The starting design was an 89-residue helical minibinder, modelled against a post-transcriptional regulator from Bacillaceae (possibly a single domain of that protein).

Target sequence: MGHLTLADYLEQLWVKGFKLSDEQVRFIYFGKQYTGANDDLARVAIKTTLRLQYQFDGSFYISLLELLKEHNIGTRQDAIALFKKKGLQ

Starting design: MKKEEFLEEMAEILVENPGADAIEIFRIFRERFGKKNPSSKQWNVLGVFLVARDEGGYEKAAEIAESLSEEEVRKFFRELLEKIKEKYQ

This is the structural model for those sequences.
Amino acid sequence: MGHLTLADYLEQLWVKGFKLSDEQVRFIYFGKQYTGANDDLARVAIKTTLRLQYQFDGSFYISLLELLKEHNIGTRQDAIALFKKKGLQ
Amino acid sequence: MKKEEFLEEMAEILVENPGADAIEIFRIFRERFGKKNPSSKQWNVLGVFLVARDEGGYEKAAEIAESLSEEEVRKFFRELLEKIKEKYQ
């Protein structure tokens, strides 16, 4: 269970039936670049978005990454903790 | 946002900031129009278009527009490119 790459995670979602469109996948990578997030943070943001919105929502995803950047969050554990504190679990 | 308004504003920002990269343009758009509630698809299209333009200019953006899987997104990209051409004339 070490560090999954973002690509590995997206493939896992696809296999499990979460069929993200090409446009959504491209935007996921853009959002990571835009906010400077690492793969762990992007995965947490995607998972949180899917859990709370029941679909991929690009605006929500980007907002989660922006929140992590604002609080200088760098790890999966810290991201989960911050989201829990903000009621985003 | 209304589609026509989004296209007009995106084209204007691109023309007004010819040296700005995807990150800078996206930031400007987020700051100016985030409260006007662009749809998730509008945010996705913006991010994808900007990355394509950074990669290979408007020629690359046109190429990517034709490769996208959703017809609605392809149409949106074509309309955006037409609007930009109008402003550069």
């Amino acid at each position: 269970m070490g560090h999954l790459t973002l690509a590995d995670y997206l493939e896992q979602l696809w296999v499990k039936g979460f069929k993200l469109s090409d446009e959504q996948v491209r935007f996921i990578y853009f959002g990571k670049q835009y906010t400077g997030a690492n793969d762990d943070l992007a995965r947490v943001a995607i998972k949180t978005t899917l859990r709370l919105q029941y679909q991929f929502d690009g605006s929500f995803y980007i907002s989660l990454l922006e929140l992590l950047k604002e609080h200088n969050i760098g790890t999966r554990q810290d991201a989960i903790a911050l989201f829990k504190k903000k009621g985003l679990q | 946002m209304k589609k026509e308004e989004f296209l007009e504003e995106m084209a204007e920002i691109l023309v007004e900031n010819p040296g700005a990269d995807a990150i800078e343009i996206f930031r400007i758009f987020r700051e100016r129009f985030g409260k006007k509630n662009p749809s998730s698809k509008q945010w996705n299209v913006l991010g994808v278009f900007l990355v394509a333009r950074d990669e290979g200019g408007y020629e690359k953006a046109a190429e990517i527009a034709e490769s996208l899987s959703e017809e609605e997104v392809r149409k949106f990209f074509r309309e955006l490119l037409e609007k930009i051409k109008e402003k550069y004339q």

The binder sat mainly on its second and third helices. Its Ile23, Phe26, Arg27, Asn44 and Val51 lay along an aromatic strip formed by the target's Phe27, Phe30 and Tyr34. Binder Arg30 reached target Ser63 and Glu66, while binder Ser40 and Trp43 met the target's Asp57 to Ser59 stretch. At one edge, binder Leu68, Glu70 and Val73 gathered around target Glu23.

Plausible as they may be, all the structures and binding effects here were computed, not measured. Each round changed the best design so far, which I'll call the baseline.

In round 1, Phe26→Leu + Glu70→Arg was expected to weaken binding greatly. Binder Phe26 had nestled against target Phe27, Phe30 and Tyr34, and binder Glu70 had sat near the like-charged target Glu23. The variant could not be placed reliably on the target. Arginine might have relieved the repulsion while leucine gave up aromatic contact, but the pairing hid their separate effects. The starting design remained the baseline.

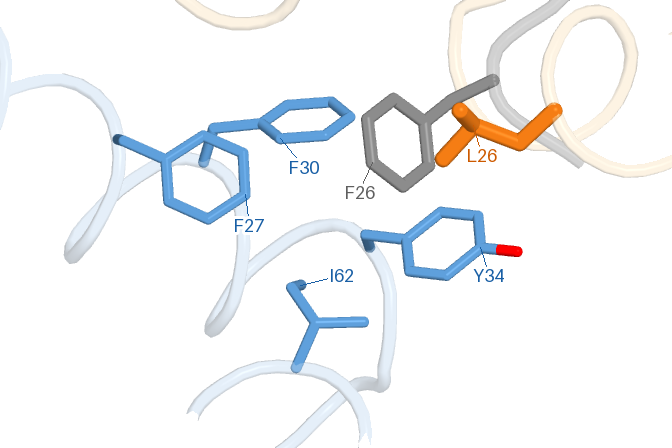
Phe26→Leu laid onto the earlier pose near target Phe27, Phe30, Tyr34 and Ile62, with the old side chain gray, the new one orange and target residues blue. Each close-up shows one of several predicted models, with close polar atoms joined by dashes; a bond that most other predictions lack is treated as absent in the text.

In round 2, the binder with Ala22→Trp was a much weaker predicted hit than the baseline. The alanine had only grazed target Phe30, and with tryptophan no trustworthy binding arrangement emerged. A light contact need not mean spare room, and the large indole may have crowded the target or the binder's own helices.

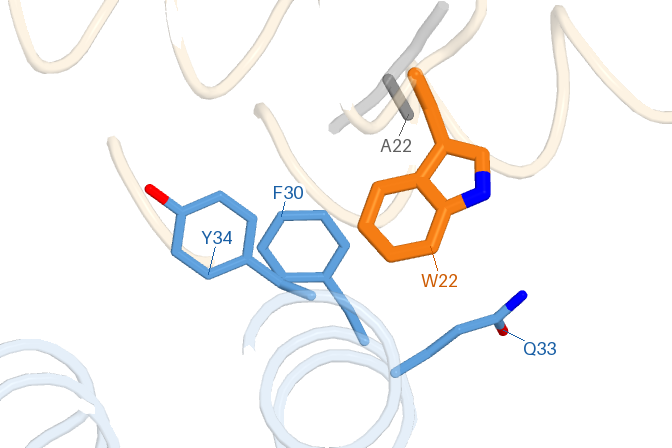
Ala22→Trp beside target Phe30, Gln33 and Tyr34.

Round 3 took Phe26→Leu alone, which was predicted to leave a far poorer binder than the baseline. The contacts with target Phe27, Phe30 and Tyr34 gave way to an uncertain placement. Leucine is hydrophobic too, but it is smaller and lacks a flat ring, so shape probably mattered here. This change was enough to account for round 1, leaving the effect of Glu70→Arg unknown.

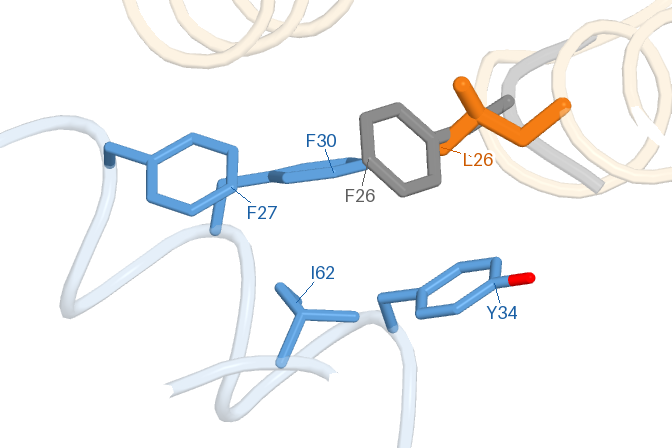
Phe26→Leu on the earlier pose, with target Phe27, Phe30, Tyr34 and Ile62.

Carrying Ile23→Phe in round 4, the design was probably a weaker binder than the baseline, though the predicted drop was less severe than the earlier ones. The isoleucine had rested against target Gln33 and Tyr34, and the phenylalanine variant had no dependable fit. A ring beside a tyrosine can be favorable, but this spot seemed better suited to a compact, branched side chain.

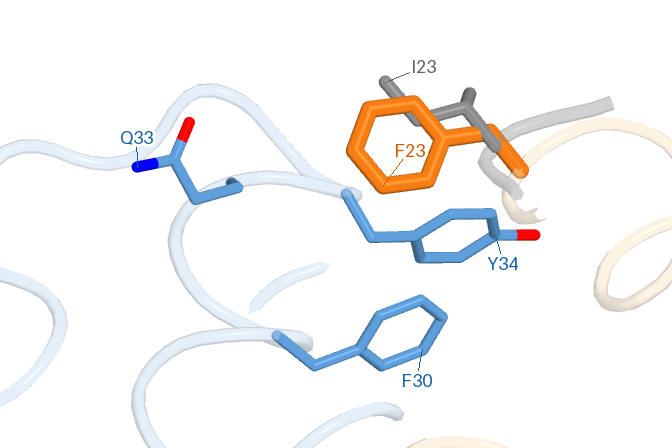
Ile23→Phe near target Phe30, Gln33 and Tyr34.

In round 5, Ile23→Val + Val73→Lys was expected to weaken binding sharply. Binder Ile23 had touched target Gln33 and Tyr34, binder Val73 had touched target Glu23, and the new complex was too uncertain to read. Valine may have fallen short of its partners, or lysine may have fitted badly despite its complementary charge. Either change could have been responsible.

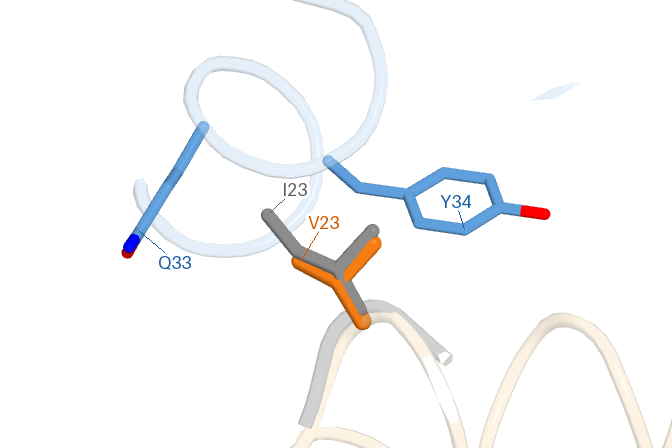
Ile23→Val beside target Gln33 and Tyr34.

Round 6 gave the binder Arg30→His + Ser40→Asp, making it a far weaker predicted hit than the baseline. The arginine had made a hydrogen bond to target Ser63 and a salt bridge with Glu66. The serine had sat against target Asp57 and hydrogen-bonded to the backbone of Gly58. No reliable pose remained. Histidine is shorter and mostly neutral, and the aspartate would bring negative charge next to Asp57, so both were plausible culprits.

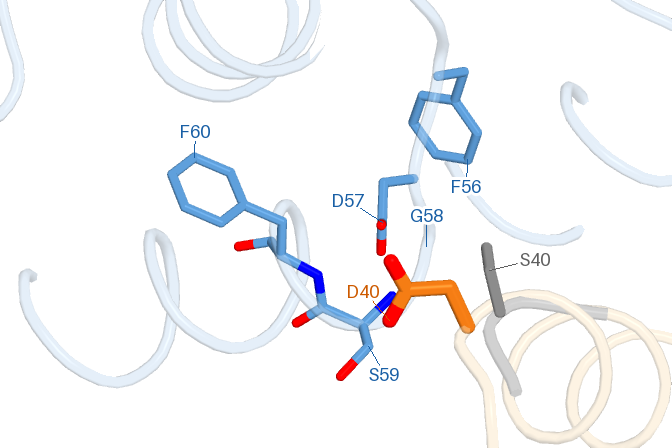
Ser40→Asp laid onto the earlier pose, by target Phe56, Asp57, Gly58, Ser59 and Phe60.

In round 7, Gly47→Trp was predicted to leave a much poorer binder than the baseline. The glycine had just brushed target Phe27 and Phe30, and the tryptophan variant found no convincing seat. My inference is that the missing side chain let the third helix lie close to those rings, and that a bulky one got in the way.

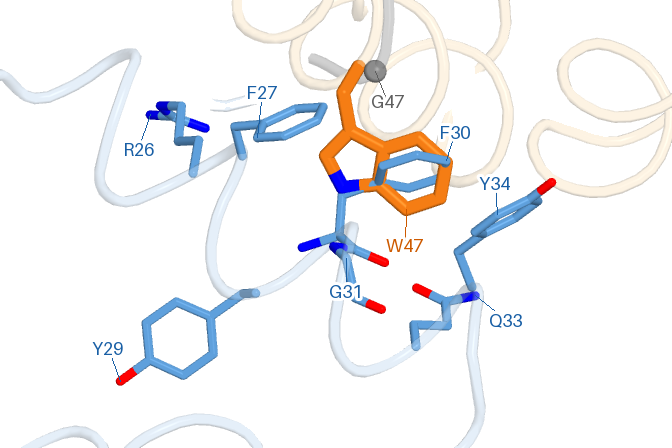
Gly47→Trp on the earlier pose, among target residues including Arg26, Phe27, Phe30 and Tyr34.

Carrying Arg27→Thr + Leu68→Arg in round 8, the design probably bound far more weakly than the baseline. Binder Arg27 had leaned on target Tyr34 and binder Leu68 on target Glu23, but the variant's position was unresolved. Threonine is short and a poor helix former, while arginine replaced a nonpolar contact with a flexible, charged one. The result could not be assigned to either change.

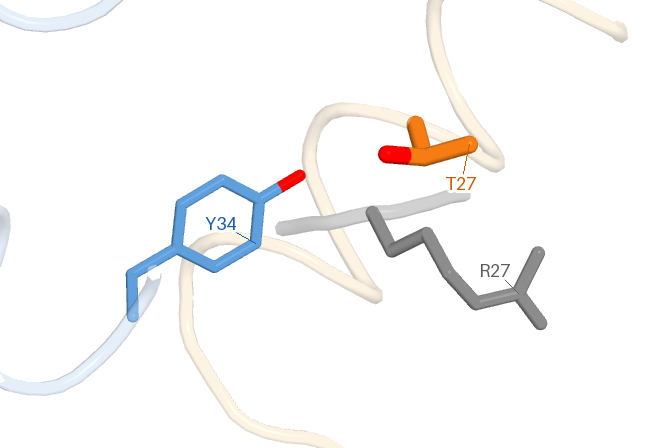
Arg27→Thr laid onto the earlier pose, next to target Tyr34.

In round 9, Ala22→Phe was expected to weaken binding heavily. The alanine's faint contact with target Phe30 again gave way to an unreliable complex. Phenylalanine is smaller than tryptophan but fared similarly, suggesting too little space for a ring. The baseline was still the starting design.

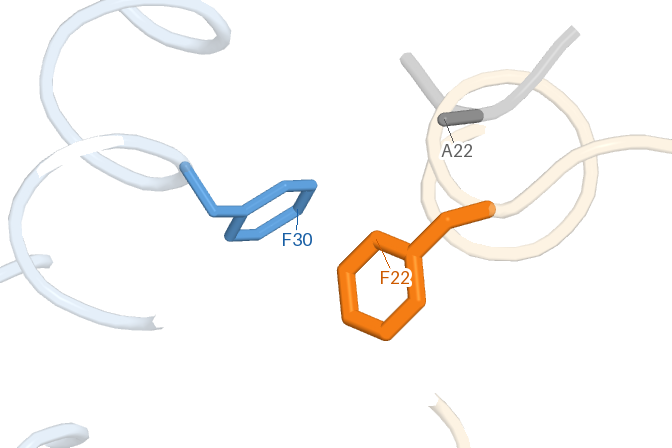
Ala22→Phe beside target Phe30.

In round 10, the binder with Asn44→Ile was a much stronger predicted hit than the baseline. The asparagine had touched only target Phe27, whereas isoleucine reached Glu23, Phe27 and Phe56. Elsewhere, binder Val48 picked up target Phe27, and binder Arg30 settled against target Ile62 and Glu66.

A polar amide pays a price for leaving water when it has no hydrogen-bond partner. Isoleucine likely avoided that cost while covering the target's aromatic surface better, and the gains elsewhere suggested a snugger fit overall. This became the baseline.

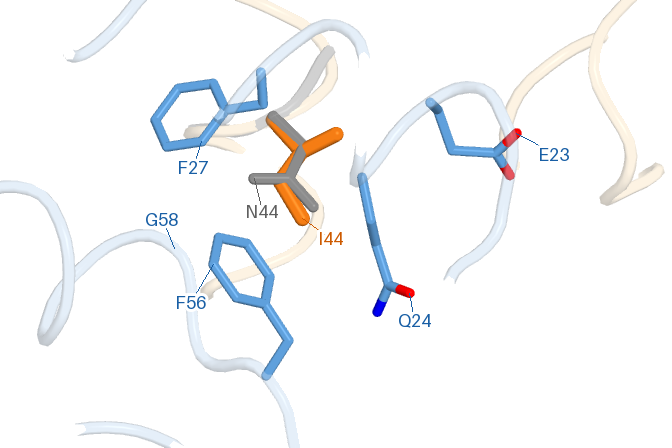
Asn44→Ile among target Glu23, Gln24, Phe27, Phe56 and Gly58.

In round 11, Phe26→Tyr + Gly47→Tyr was predicted to leave a far poorer binder than the new baseline. Binder Phe26 had contacted target Phe27, Phe30, Tyr34 and now Ile62, with binder Gly47 skimming Phe27 and Phe30. The variant could not be docked with any certainty. Bulk at 47 had already been costly, so this did not show whether position 26 could tolerate a hydroxyl.

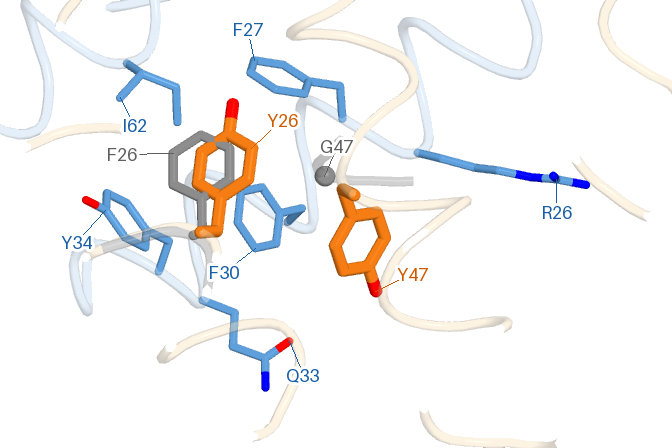
Phe26→Tyr + Gly47→Tyr with target Arg26, Phe27, Phe30, Gln33, Tyr34 and Ile62.

Carrying Arg27→Lys in round 12, the design probably bound about as well as the baseline. Lysine lay against target Tyr34 just as arginine had. Both are long and positively charged, so the guanidinium group itself appeared to add little. The baseline kept its arginine.

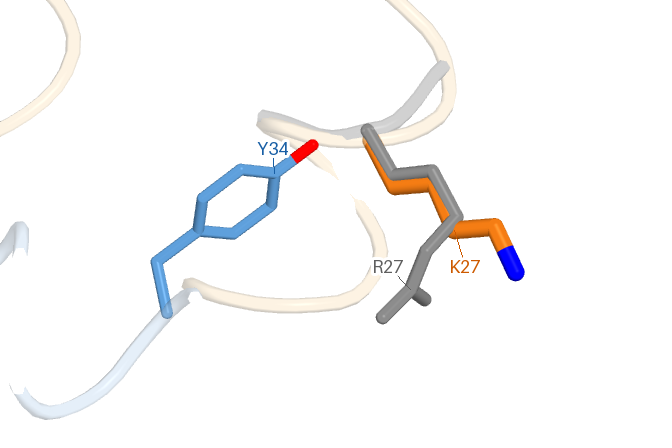
Arg27→Lys against target Tyr34.

In round 13, Ala22→Ile was expected to weaken binding substantially. Where alanine had lightly met target Phe30, isoleucine left no credible pose. With an aliphatic residue faring as badly as both aromatics, size was the simplest shared explanation.

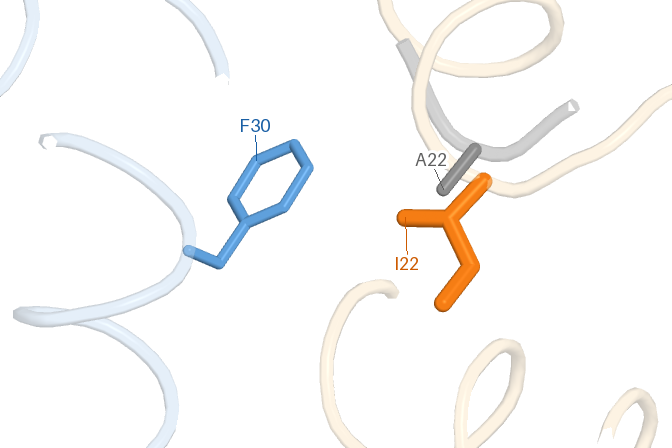
Ala22→Ile beside target Phe30.

In round 14, the binder with Trp43→His + Ser69→Asn was a stronger predicted hit than the baseline. The tryptophan had touched target Ser59, while the smaller histidine reached Phe27, Gly58 and Ser59. Binder Ser69 had hydrogen-bonded to target Glu23 through both side chain and backbone. Asparagine kept the backbone bond, lay against target Ser21 and Asp22, and hydrogen-bonded to the Asp22 backbone.

Binder Arg27 lost its contact with target Tyr34, and binder Arg30 lost its packing on Glu66 but kept the salt bridge. The smaller ring may have seated better, and the amide may have anchored the loop, but neither was tested alone. Both changes entered the baseline.

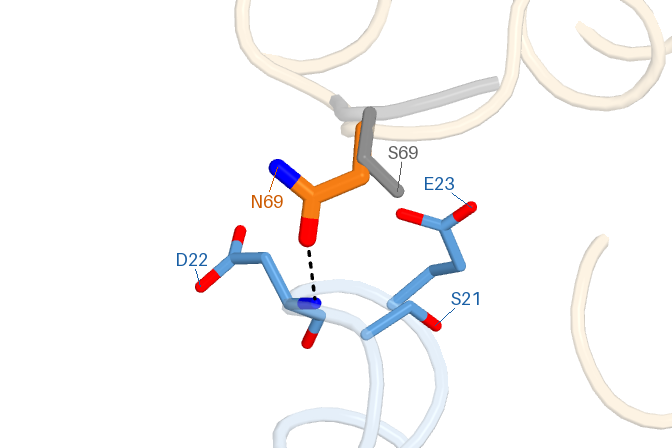
Ser69→Asn beside target Ser21, Asp22 and Glu23.

In round 15, Phe26→Ala + Val73→Ala was predicted to leave a much poorer binder than that baseline. The phenylalanine had spanned target Phe27, Phe30, Tyr34 and Ile62, and the valine had touched target Glu23. The trimmed variant had no well-defined placement. Given round 3, losing the ring was the likelier cause, although the valine's share was unknown.

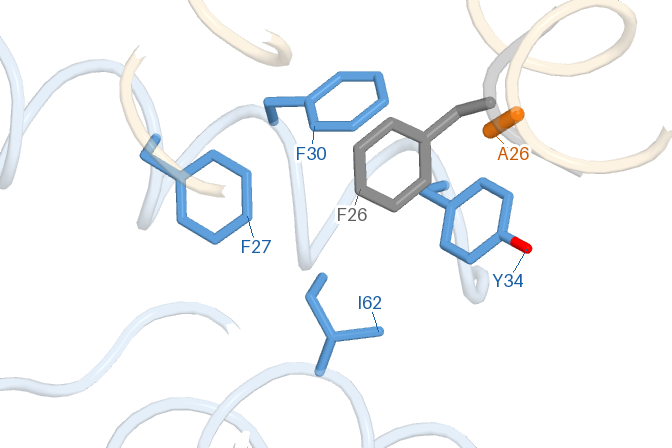
Phe26→Ala laid onto the earlier pose, with target Phe27, Phe30, Tyr34 and Ile62.

Carrying Leu68→Tyr in round 16, the design was probably a weaker binder than the baseline. Tyrosine kept leucine's contact with target Glu23 and added packing and a hydrogen bond to target Arg26, while binder Ile44 gained target Gly58. However, binder Ile64 lost Arg26, and binder Asn69 lost both Ser21 and its bond to the Asp22 backbone. The ring seemed to win its contacts at its neighbors' expense, so leucine stayed.

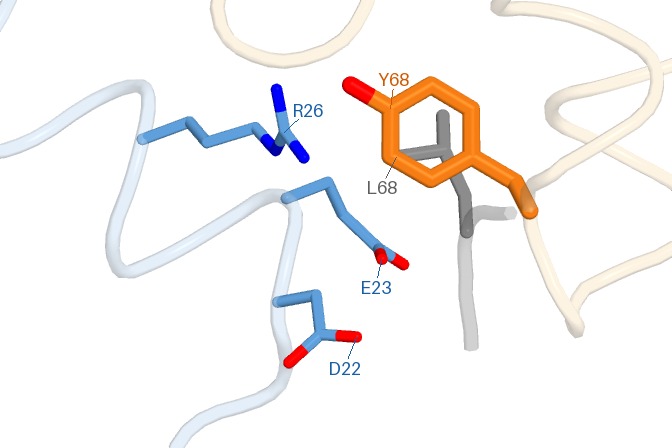
Leu68→Tyr near target Asp22, Glu23 and Arg26.

The best design was the one from round 14, carrying Trp43→His + Asn44→Ile + Ser69→Asn. Its interface was modelled with confidence, and it was predicted to bind far better than the start.

Final design: MKKEEFLEEMAEILVENPGADAIEIFRIFRERFGKKNPSSKQHIVLGVFLVARDEGGYEKAAEIAESLNEEEVRKFFRELLEKIKEKYQ

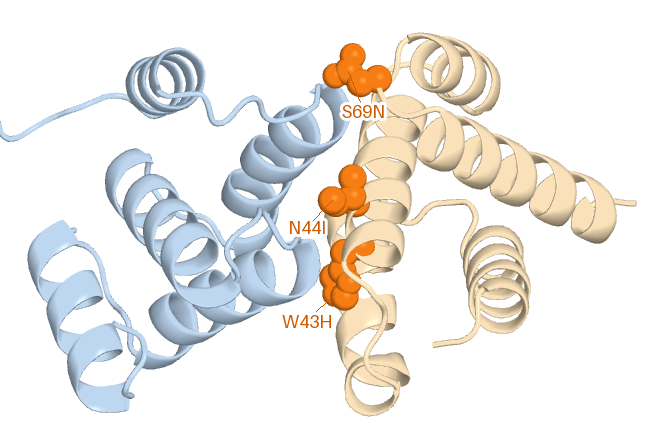
The whole final complex, with the target pale blue, the binder pale orange and the side chains that differ from the start as orange spheres.

For this target, the predictions favored close, nonpolar coverage of its Phe27, Phe30, Tyr34 and Phe56. On the binder, that meant phenylalanine at 26 and isoleucine at 44, the best-supported choices, with isoleucine at 23 and valines at 48 and 51 alongside. Alanine at 22 and glycine at 47 were best left small, and position 27 accepted arginine or lysine.

Around that core, the favored design kept binder Arg30 for target Ser63 and Glu66, and binder Ser40 for the Gly58 backbone. It paired His43 near target Gly58 and Ser59 with Asn69 at target Ser21 to Glu23. The evidence for these polar positions came only from combined changes. The predictions argued against enlarging binder positions 22 or 47, shrinking 26, and putting rings at 23 or 68, even where a ring offered a new hydrogen bond.